Side-chain changes in a minibinder against a bacterial DUF4286 protein

The target is a bacterial DUF4286 family protein with the sequence: MDLYHIWCNLEPGTSDVEFCAAVDAYLGALRAEGRIAGHRITRRKLGLGPRELGEFHVAIEVEDLAQLDRAFLEVSTRGGPIEALHRAVNQHARDLSFALYRDFPDAGRRRGGELF

The starting binder has the sequence: DQAYYDEFERLLDEGNVRELVRVYREYFGADAADDPELVVLLAKFLVANRRLFAGGGSPEAIAEFRRAIRELAEYERRR

Predicted complex (target, then binder):
């Protein structure tokens, strides 16, 4: 399992609840269609976090990067509610940071007999 | 907006891979990727991510983002 992480801040004047509802609806639709394995939206707790990471965090779970590629196929088509929701999210987020993480340990790592 | 996106974009356009690797490691630390091929692919991915989410999600930005993902997936498969 791979995780695609996005941190961001909201543009001034953006409703935090409406932003999160739009992202949740978009990613929820992708999940229901089997285009991603899961998602989670979180917000900085008690002000604790590095300055380089934004207040909001979106985690997108995919089986592999090939699934992540396919998840964006529908977004590349013109029209439809998923395209509209994706565009609305892009208009409201700023200070974006990205990371890729993978499950660890993986099949190549064994205690006492390391394999790569 | 973080300044490294603009610097990566410029260095990618110039084809200055040696400087790109140096700058990438400056931003992401000593344990960051040091394979020049991978660093080029990661920098493309980061620039494409920024363009997609900052630029309003044009069909061209989506296509660049998908291409960057496919190149990373291919690199991972070869390893």
């Amino acid at each position: 399992m791979d995780l695609y992480h996005i941190w961001c801040n909201l543009e001034p004047g953006t409703s935090d609840v409406e932003f999160c509802a739009a992202v949740d609806a978009y990613l929820g639709a992708l999940r229901a269609e089997g285009r991603i394995a899961g998602h989670r939206i979180t917000r900085r707790k008690l002000g604790l976090g590095p300055r380089e990471l934004g207040e909001f965090h979106v985690a997108i779970e995919v089986e592999d990067l090939a699934q992540l590629d396919r998840a964006f196929l529908e977004v590349s088509t013109r029209g439809g509610p998923i395209e509209a929701l994706h565009r609305a999210v892009n208009q409201h987020a700023r200070d974006l940071s990205f990371a890729l993480y993978r499950d660890f340990p993986d099949a190549g790592r064994r205690r006492g007999g390391e394999l790569f | 907006d973080q300044a490294y996106y603009d610097e990566f974009e410029r260095l990618l356009d110039e084809g200055n891979v040696r400087e790109l690797v140096r700058v990438y490691r400056e931003y992401f630390g000593a344990d960051a990727a040091d394979d020049p091929e991978l660093v080029v692919l990661l920098a493309k991915f980061l620039v494409a991510n920024r363009r997609l989410f900052a630029g309003g999600g044009s069909p061209e930005a989506i296509a660049e983002f998908r291409r960057a993902i496919r190149e990373l997936a291919e690199y991972e498969r070869r390893r």

All structures and binding effects described here are computed, not measured.

The first mutant changes binder arginine 50 to glutamine, arginine 66 to leucine, isoleucine 69 to leucine and glutamate 76 to arginine. On the target, Arg50 grazes Phe98, Arg66 pairs with Asp69 and rests on Phe72 and Leu73, Ile69 meets Leu65, Leu68 and Asp69, and Glu76 lies near Asp2. Predicted affinity decreases sharply. No reliable binding mode emerges, and no single change can be blamed.

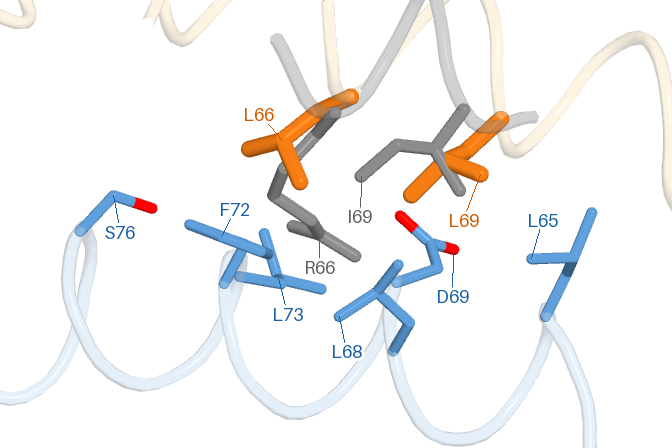
Isoleucine 69 to leucine and arginine 66 to leucine near target Leu65, Asp69 and Phe72, with old side chains gray, new ones orange and target residues blue. Here and below, any dashes link polar atoms that lie close in one sampled model; some don't hold up in repeat predictions, and the text doesn't count them.

The next mutant combines asparagine 49 to methionine, phenylalanine 53 to leucine, isoleucine 69 to asparagine and arginine 70 to leucine. Asn49 hydrogen-bonds to target Tyr4, Phe53 touches target Phe98, and Ile69 and Arg70 both meet target Asp69. The set is predicted to be strongly deleterious. The binder's placement becomes uncertain, perhaps because polar pairings and hydrophobic packing are disturbed together.

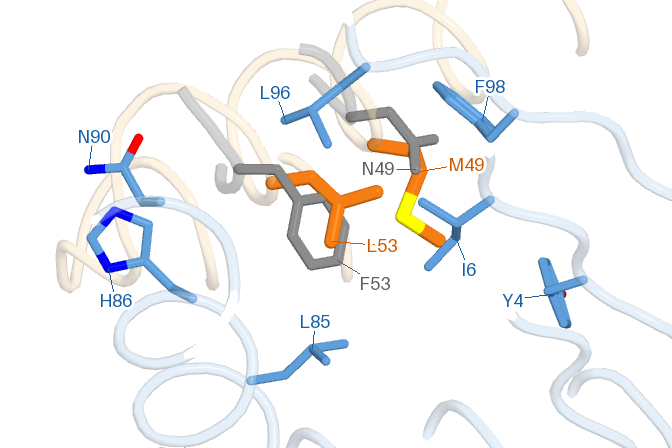
Phenylalanine 53 to leucine and asparagine 49 to methionine, near target Tyr4 and Phe98.

Arginine 66 to methionine alone replaces a residue that binds target Asp69 through both a salt bridge and a backbone hydrogen bond. The predicted effect is strongly negative. The complex cannot be modelled with confidence, which suggests that a long, flexible chain is insufficient without arginine's charged tip.

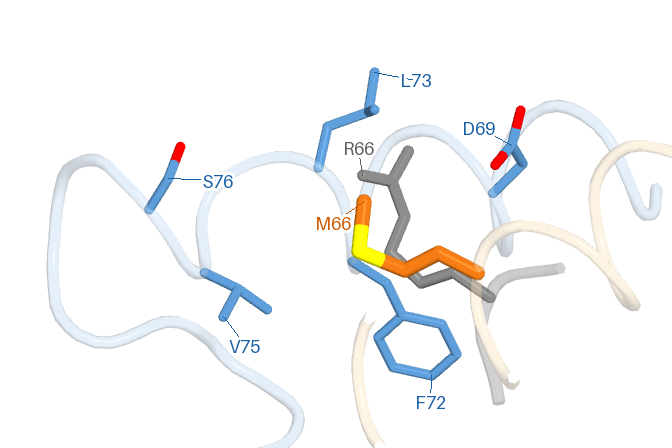
Arginine 66 to methionine, beside target Asp69, Phe72 and Leu73.

Phenylalanine 53 to valine alters the ring that lies against target Phe98. This mutant is far inferior by the score. It has no dependable pose, plausibly because valine is too short to reach the hydrophobic face of the target's strands.

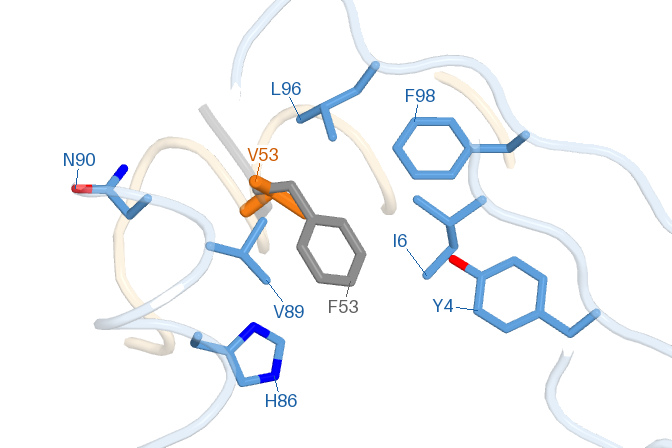
Phenylalanine 53 to valine, near target Tyr4, Ile6 and Phe98.

Tyrosine 5 to glutamate concerns the binder's first helix, where Tyr5 hydrogen-bonds to the backbone of target Leu96 and leans on target Phe98. Predicted affinity decreases. Glu5 makes no lasting contact, probably because a carboxylate replaces neither the ring nor its hydrogen-bond donor.

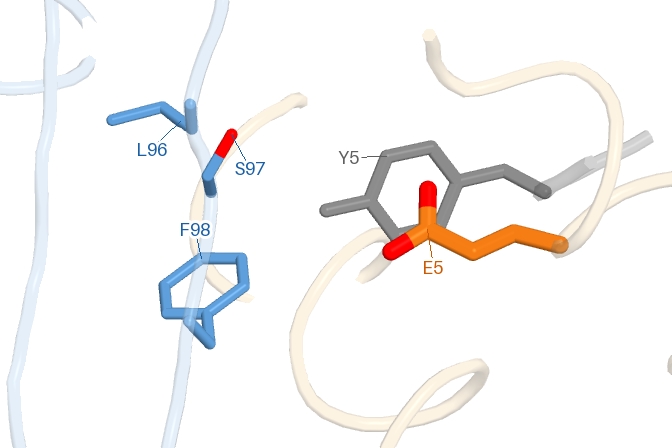
Tyrosine 5 to glutamate, beside target Leu96, Ser97 and Phe98.

Arginine 70 to tyrosine replaces the binder's other salt-bridge partner for target Asp69. The change is predicted to be deleterious. Tyr70 only brushes the aspartate, and binder Ile69 loses target Leu65, so the charge pair may help seat this helix.

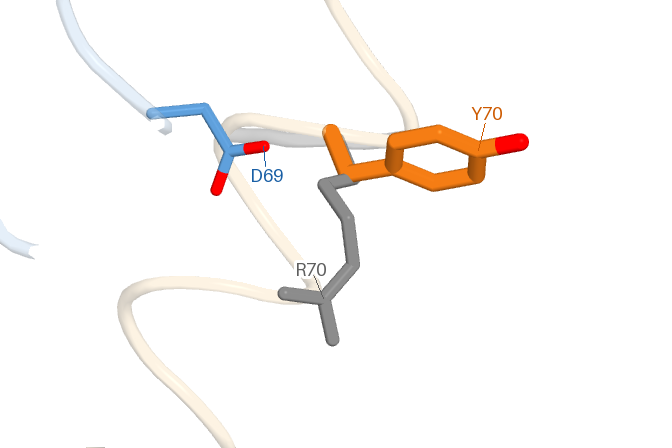
Arginine 70 to tyrosine, opposite target Asp69.

Phenylalanine 45 to tyrosine, asparagine 49 to tyrosine, phenylalanine 53 to tyrosine and phenylalanine 65 to glutamate are then made together. The original residues cover the target's Tyr4, Phe72, Phe98 and Leu100. The mutant is markedly inferior to the running best by the score. No credible complex forms, possibly because hydroxyls, extra bulk and a charge enter a largely nonpolar patch.

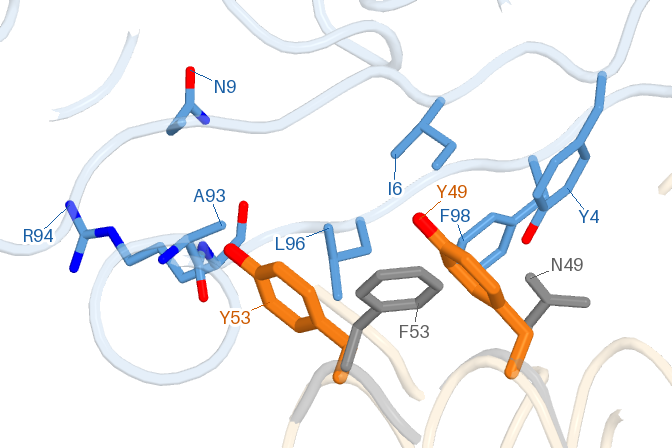
Phenylalanine 53 to tyrosine and asparagine 49 to tyrosine, laid onto the earlier design's pose near target Tyr4 and Phe98.

Arginine 66 to valine puts a short, branched residue where arginine spans target Asp69, Phe72 and Leu73. The predicted effect is negative. The pose is again unresolved, consistent with a need for the positive charge.

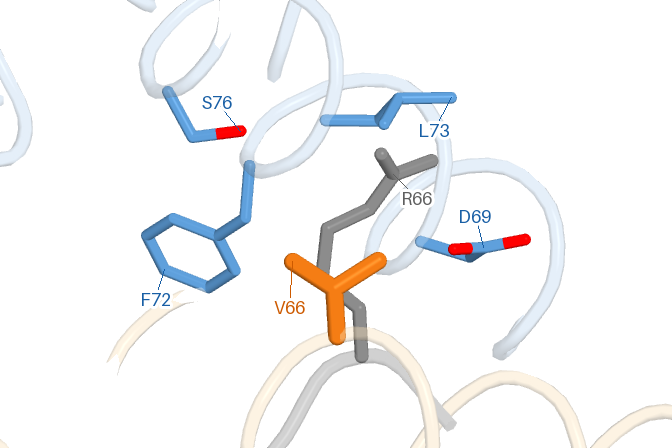
Arginine 66 to valine, near target Asp69, Phe72 and Leu73.

Asparagine 49 to serine shortens a residue in the third helix that hydrogen-bonds to target Tyr4 and presses against both that ring and target Phe98. Predicted affinity increases greatly, and this mutant becomes the running best. Ser49 keeps the hydrogen bond and the Phe98 contact, while binder Gln2 and Tyr5 gain hydrogen bonds to the target backbone at Leu96 and Phe98, respectively. The smaller side chain probably lets the binder settle closer.

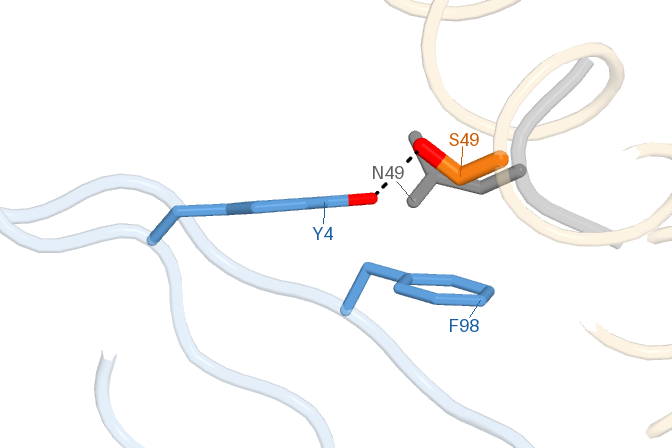
Asparagine 49 to serine, beside target Tyr4 and Phe98.

With Ser49 in place, arginine 66 to isoleucine alters the residue that still pairs with target Asp69 and lies on target Phe72 and Leu73. It is predicted to be highly deleterious. Ile66 keeps both hydrophobic neighbours but loses the aspartate, and binder Leu52 and Phe53 leave target Phe72. Nonpolar packing apparently cannot replace the polar anchor.

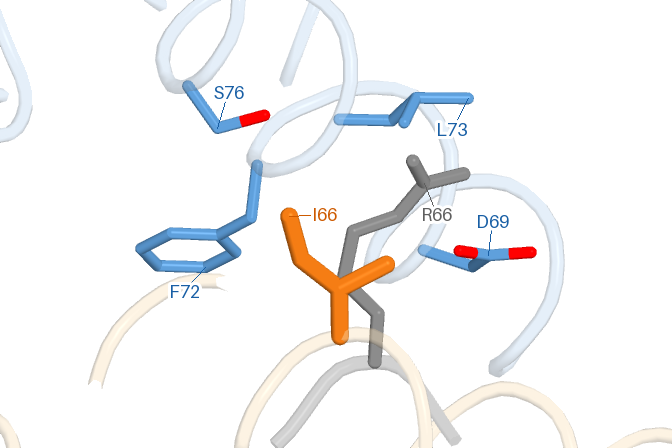
Arginine 66 to isoleucine, near target Asp69, Phe72 and Leu73.

Another mutant carries aspartate 1 to glutamate, phenylalanine 53 to methionine, phenylalanine 65 to tyrosine and leucine 72 to isoleucine. Asp1 and Leu72 are marginal to the interface, whereas Phe53 now touches target Tyr4, Ile6, Phe72 and Phe98, and Phe65 meets target Tyr4 and Phe72. By the score, the mutant is far inferior. Met53 retains only target Phe98, Tyr65 loses target Phe72, and Glu1 approaches the like-charged target Asp95. These effects seem to outweigh Ile72 reaching target Leu65 and Phe116.

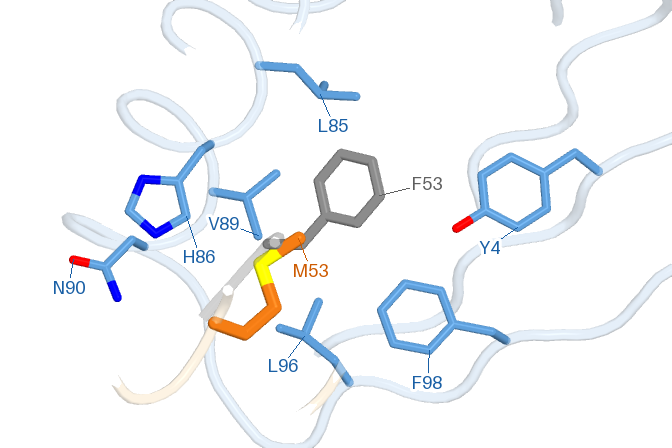
Phenylalanine 53 to methionine, near target Tyr4 and Phe98.

Glutamine 2 to glycine and tyrosine 5 to arginine are combined with phenylalanine 45 to methionine and leucine 72 to methionine. Gln2 and Tyr5 bond to the target backbone, Phe45 covers target Tyr4 and Leu100, and Leu72 skims target Leu65 and Leu100. The predicted effect is negative and large. Gly2 and Arg5 disengage and Met45 loses target Leu100, so release of the first helix is a likely contributor.

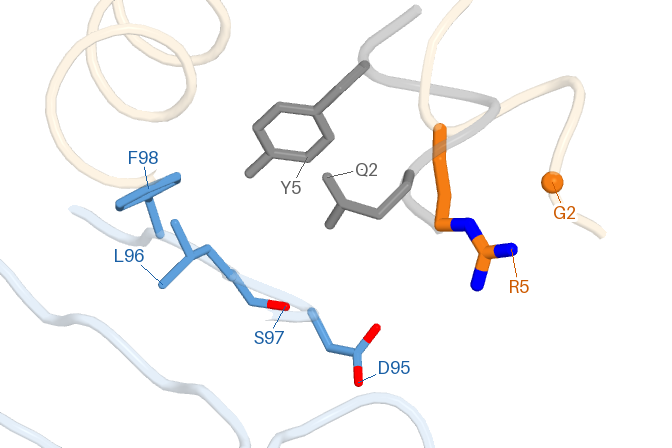
Tyrosine 5 to arginine and glutamine 2 to glycine, beside target Asp95 to Phe98.

The next changes are leucine 38 to phenylalanine, glycine 57 to asparagine, leucine 72 to phenylalanine and tyrosine 75 to histidine. Gly57 grazes target His86, Leu72 remains peripheral, and the others make no consistent contact. Predicted affinity falls steeply. Asn57 hydrogen-bonds to target His86 and binder Phe72 meets target Leu100, although binder Arg66 loses target Phe72. These contacts do not readily explain so large a decrease.

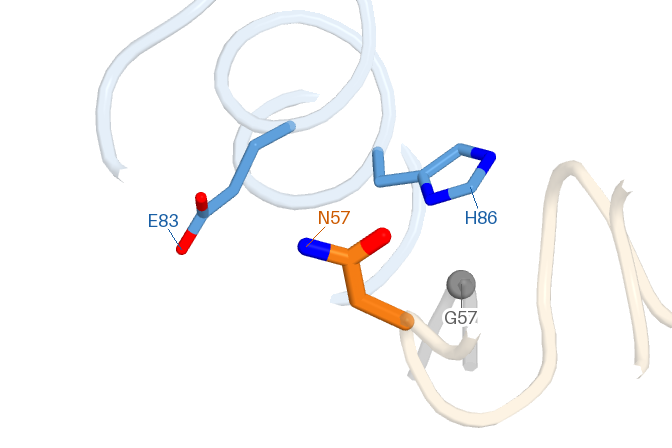
Glycine 57 to asparagine, near target Glu83 and His86.

Aspartate 31 to proline, phenylalanine 53 to tryptophan, glycine 57 to alanine and isoleucine 69 to valine form the next mutant. Asp31 makes no persistent contact, Phe53 sits among the target's aromatic rings, Gly57 skims target His86, and Ile69 meets target Leu65, Leu68 and Asp69. The combination is predicted to be beneficial and is carried forward as the running best. Trp53 hydrogen-bonds to target Tyr4 and extends to target Ile60, His86 and Val89. Ala57 rests on target His86, Val69 keeps its partners, and Pro31 stays clear. The indole probably fills the pocket better, but no mutant isolates its contribution.

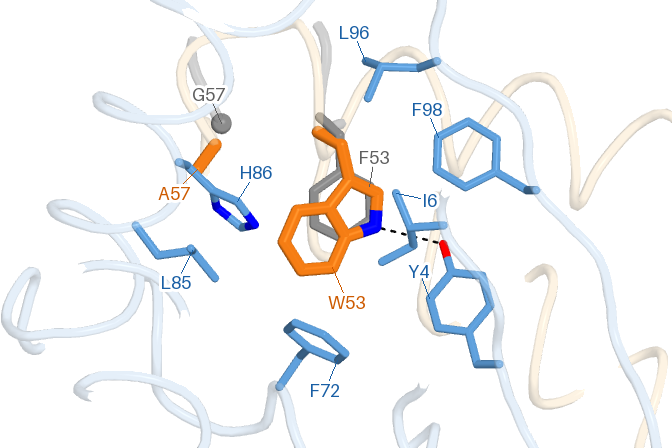
Phenylalanine 53 to tryptophan and glycine 57 to alanine, near target Tyr4, Ile6, Phe72, His86 and Phe98.

Glutamine 2 to asparagine and tyrosine 4 to phenylalanine accompany arginine 66 to aspartate and arginine 70 to glutamate. Binder Gln2 and Tyr4 now contribute little contact, while both arginines pair with target Asp69. The mutant is predicted to be severely deleterious. Asn2 gains a hydrogen bond to the backbone of target Leu96, but Asp66 and Glu70 face the aspartate with its own charge, making repulsion the likely cause.

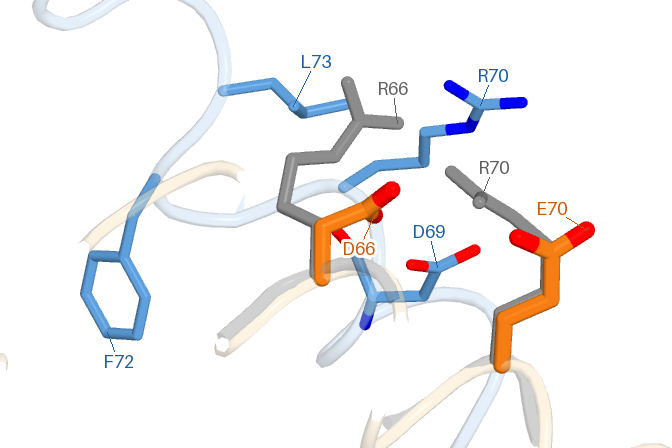
Arginine 66 to aspartate and arginine 70 to glutamate, near target Asp69, Phe72 and Leu73.

Alanine 73 to glutamine lengthens a binder residue that only just reaches target Leu65. The change is predicted to be neutral and is not retained. Gln73 meets target Leu65 and Ala66, while binder Leu52 and Ile62 give up contacts, so gains and losses may cancel.

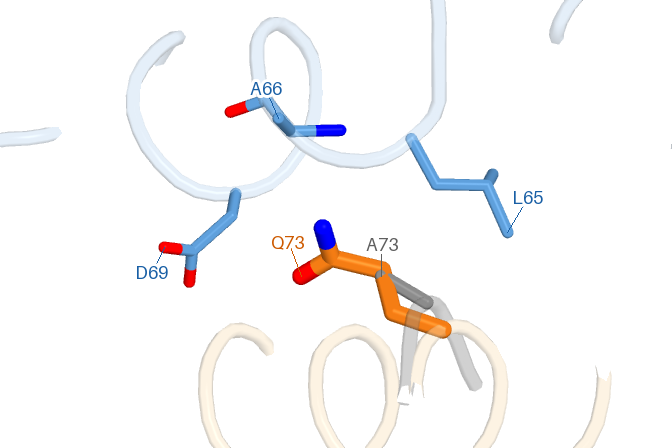
Alanine 73 to glutamine, beside target Leu65, Ala66 and Asp69.

Leucine 46 to methionine, phenylalanine 65 to valine, tyrosine 75 to phenylalanine and arginine 79 to phenylalanine are introduced together. On the target, Leu46 grazes Phe98, Phe65 touches Tyr4, Leu68 and Phe72, and Tyr75 and Arg79 hold Phe116. Predicted affinity decreases. Val65 keeps only target Phe72 and both new phenylalanines miss target Phe116; either loss could contribute.

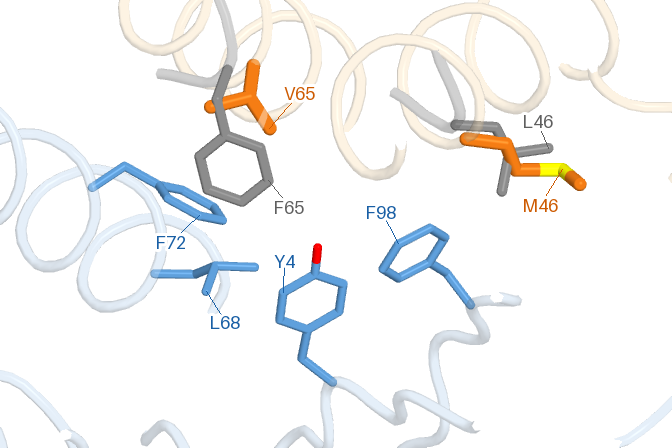
Phenylalanine 65 to valine and leucine 46 to methionine, near target Tyr4, Leu68, Phe72 and Phe98.

The best design overall therefore carries Pro31, Ser49, Trp53, Ala57 and Val69. It is far superior to the start by the score, and its interface is predicted with confidence.

Its sequence is: DQAYYDEFERLLDEGNVRELVRVYREYFGAPAADDPELVVLLAKFLVASRRLWAGGASPEAIAEFRRAVRELAEYERRR

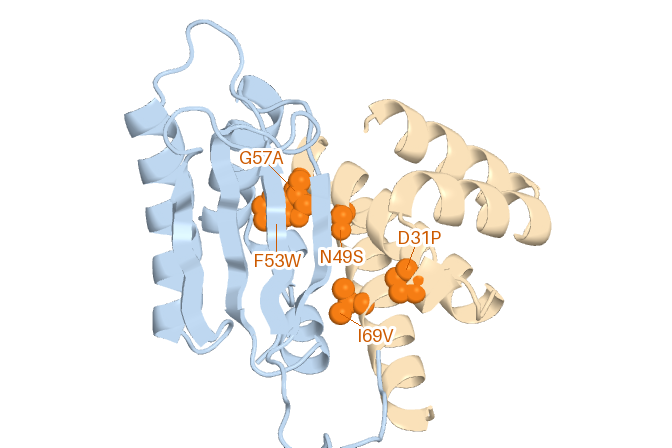
The final complex, with the target pale blue, the binder pale orange and side chains that differ from the start as orange spheres.

The predictions favor a binder that covers the target's hydrophobic patch around Tyr4, Phe72 and Phe98 and anchors beside it at Asp69. Binder position 53 suits a large aromatic residue, with tryptophan in the best design. Position 49 suits a small hydrogen-bonding serine, the clearest isolated gain. Arginines at 66 and 70 complement target Asp69, and tyrosine at 5 ties the first helix to the target backbone near Leu96. Phenylalanines at 45 and 65 and a branched aliphatic residue at 69 complete the packing, though these were varied only in combination.

The predictions disfavor neutral or acidic replacements for those arginines, smaller aliphatic residues at 53 and charged residues at 5. Extra contacts at the rim, as at position 73, do not by themselves raise predicted affinity.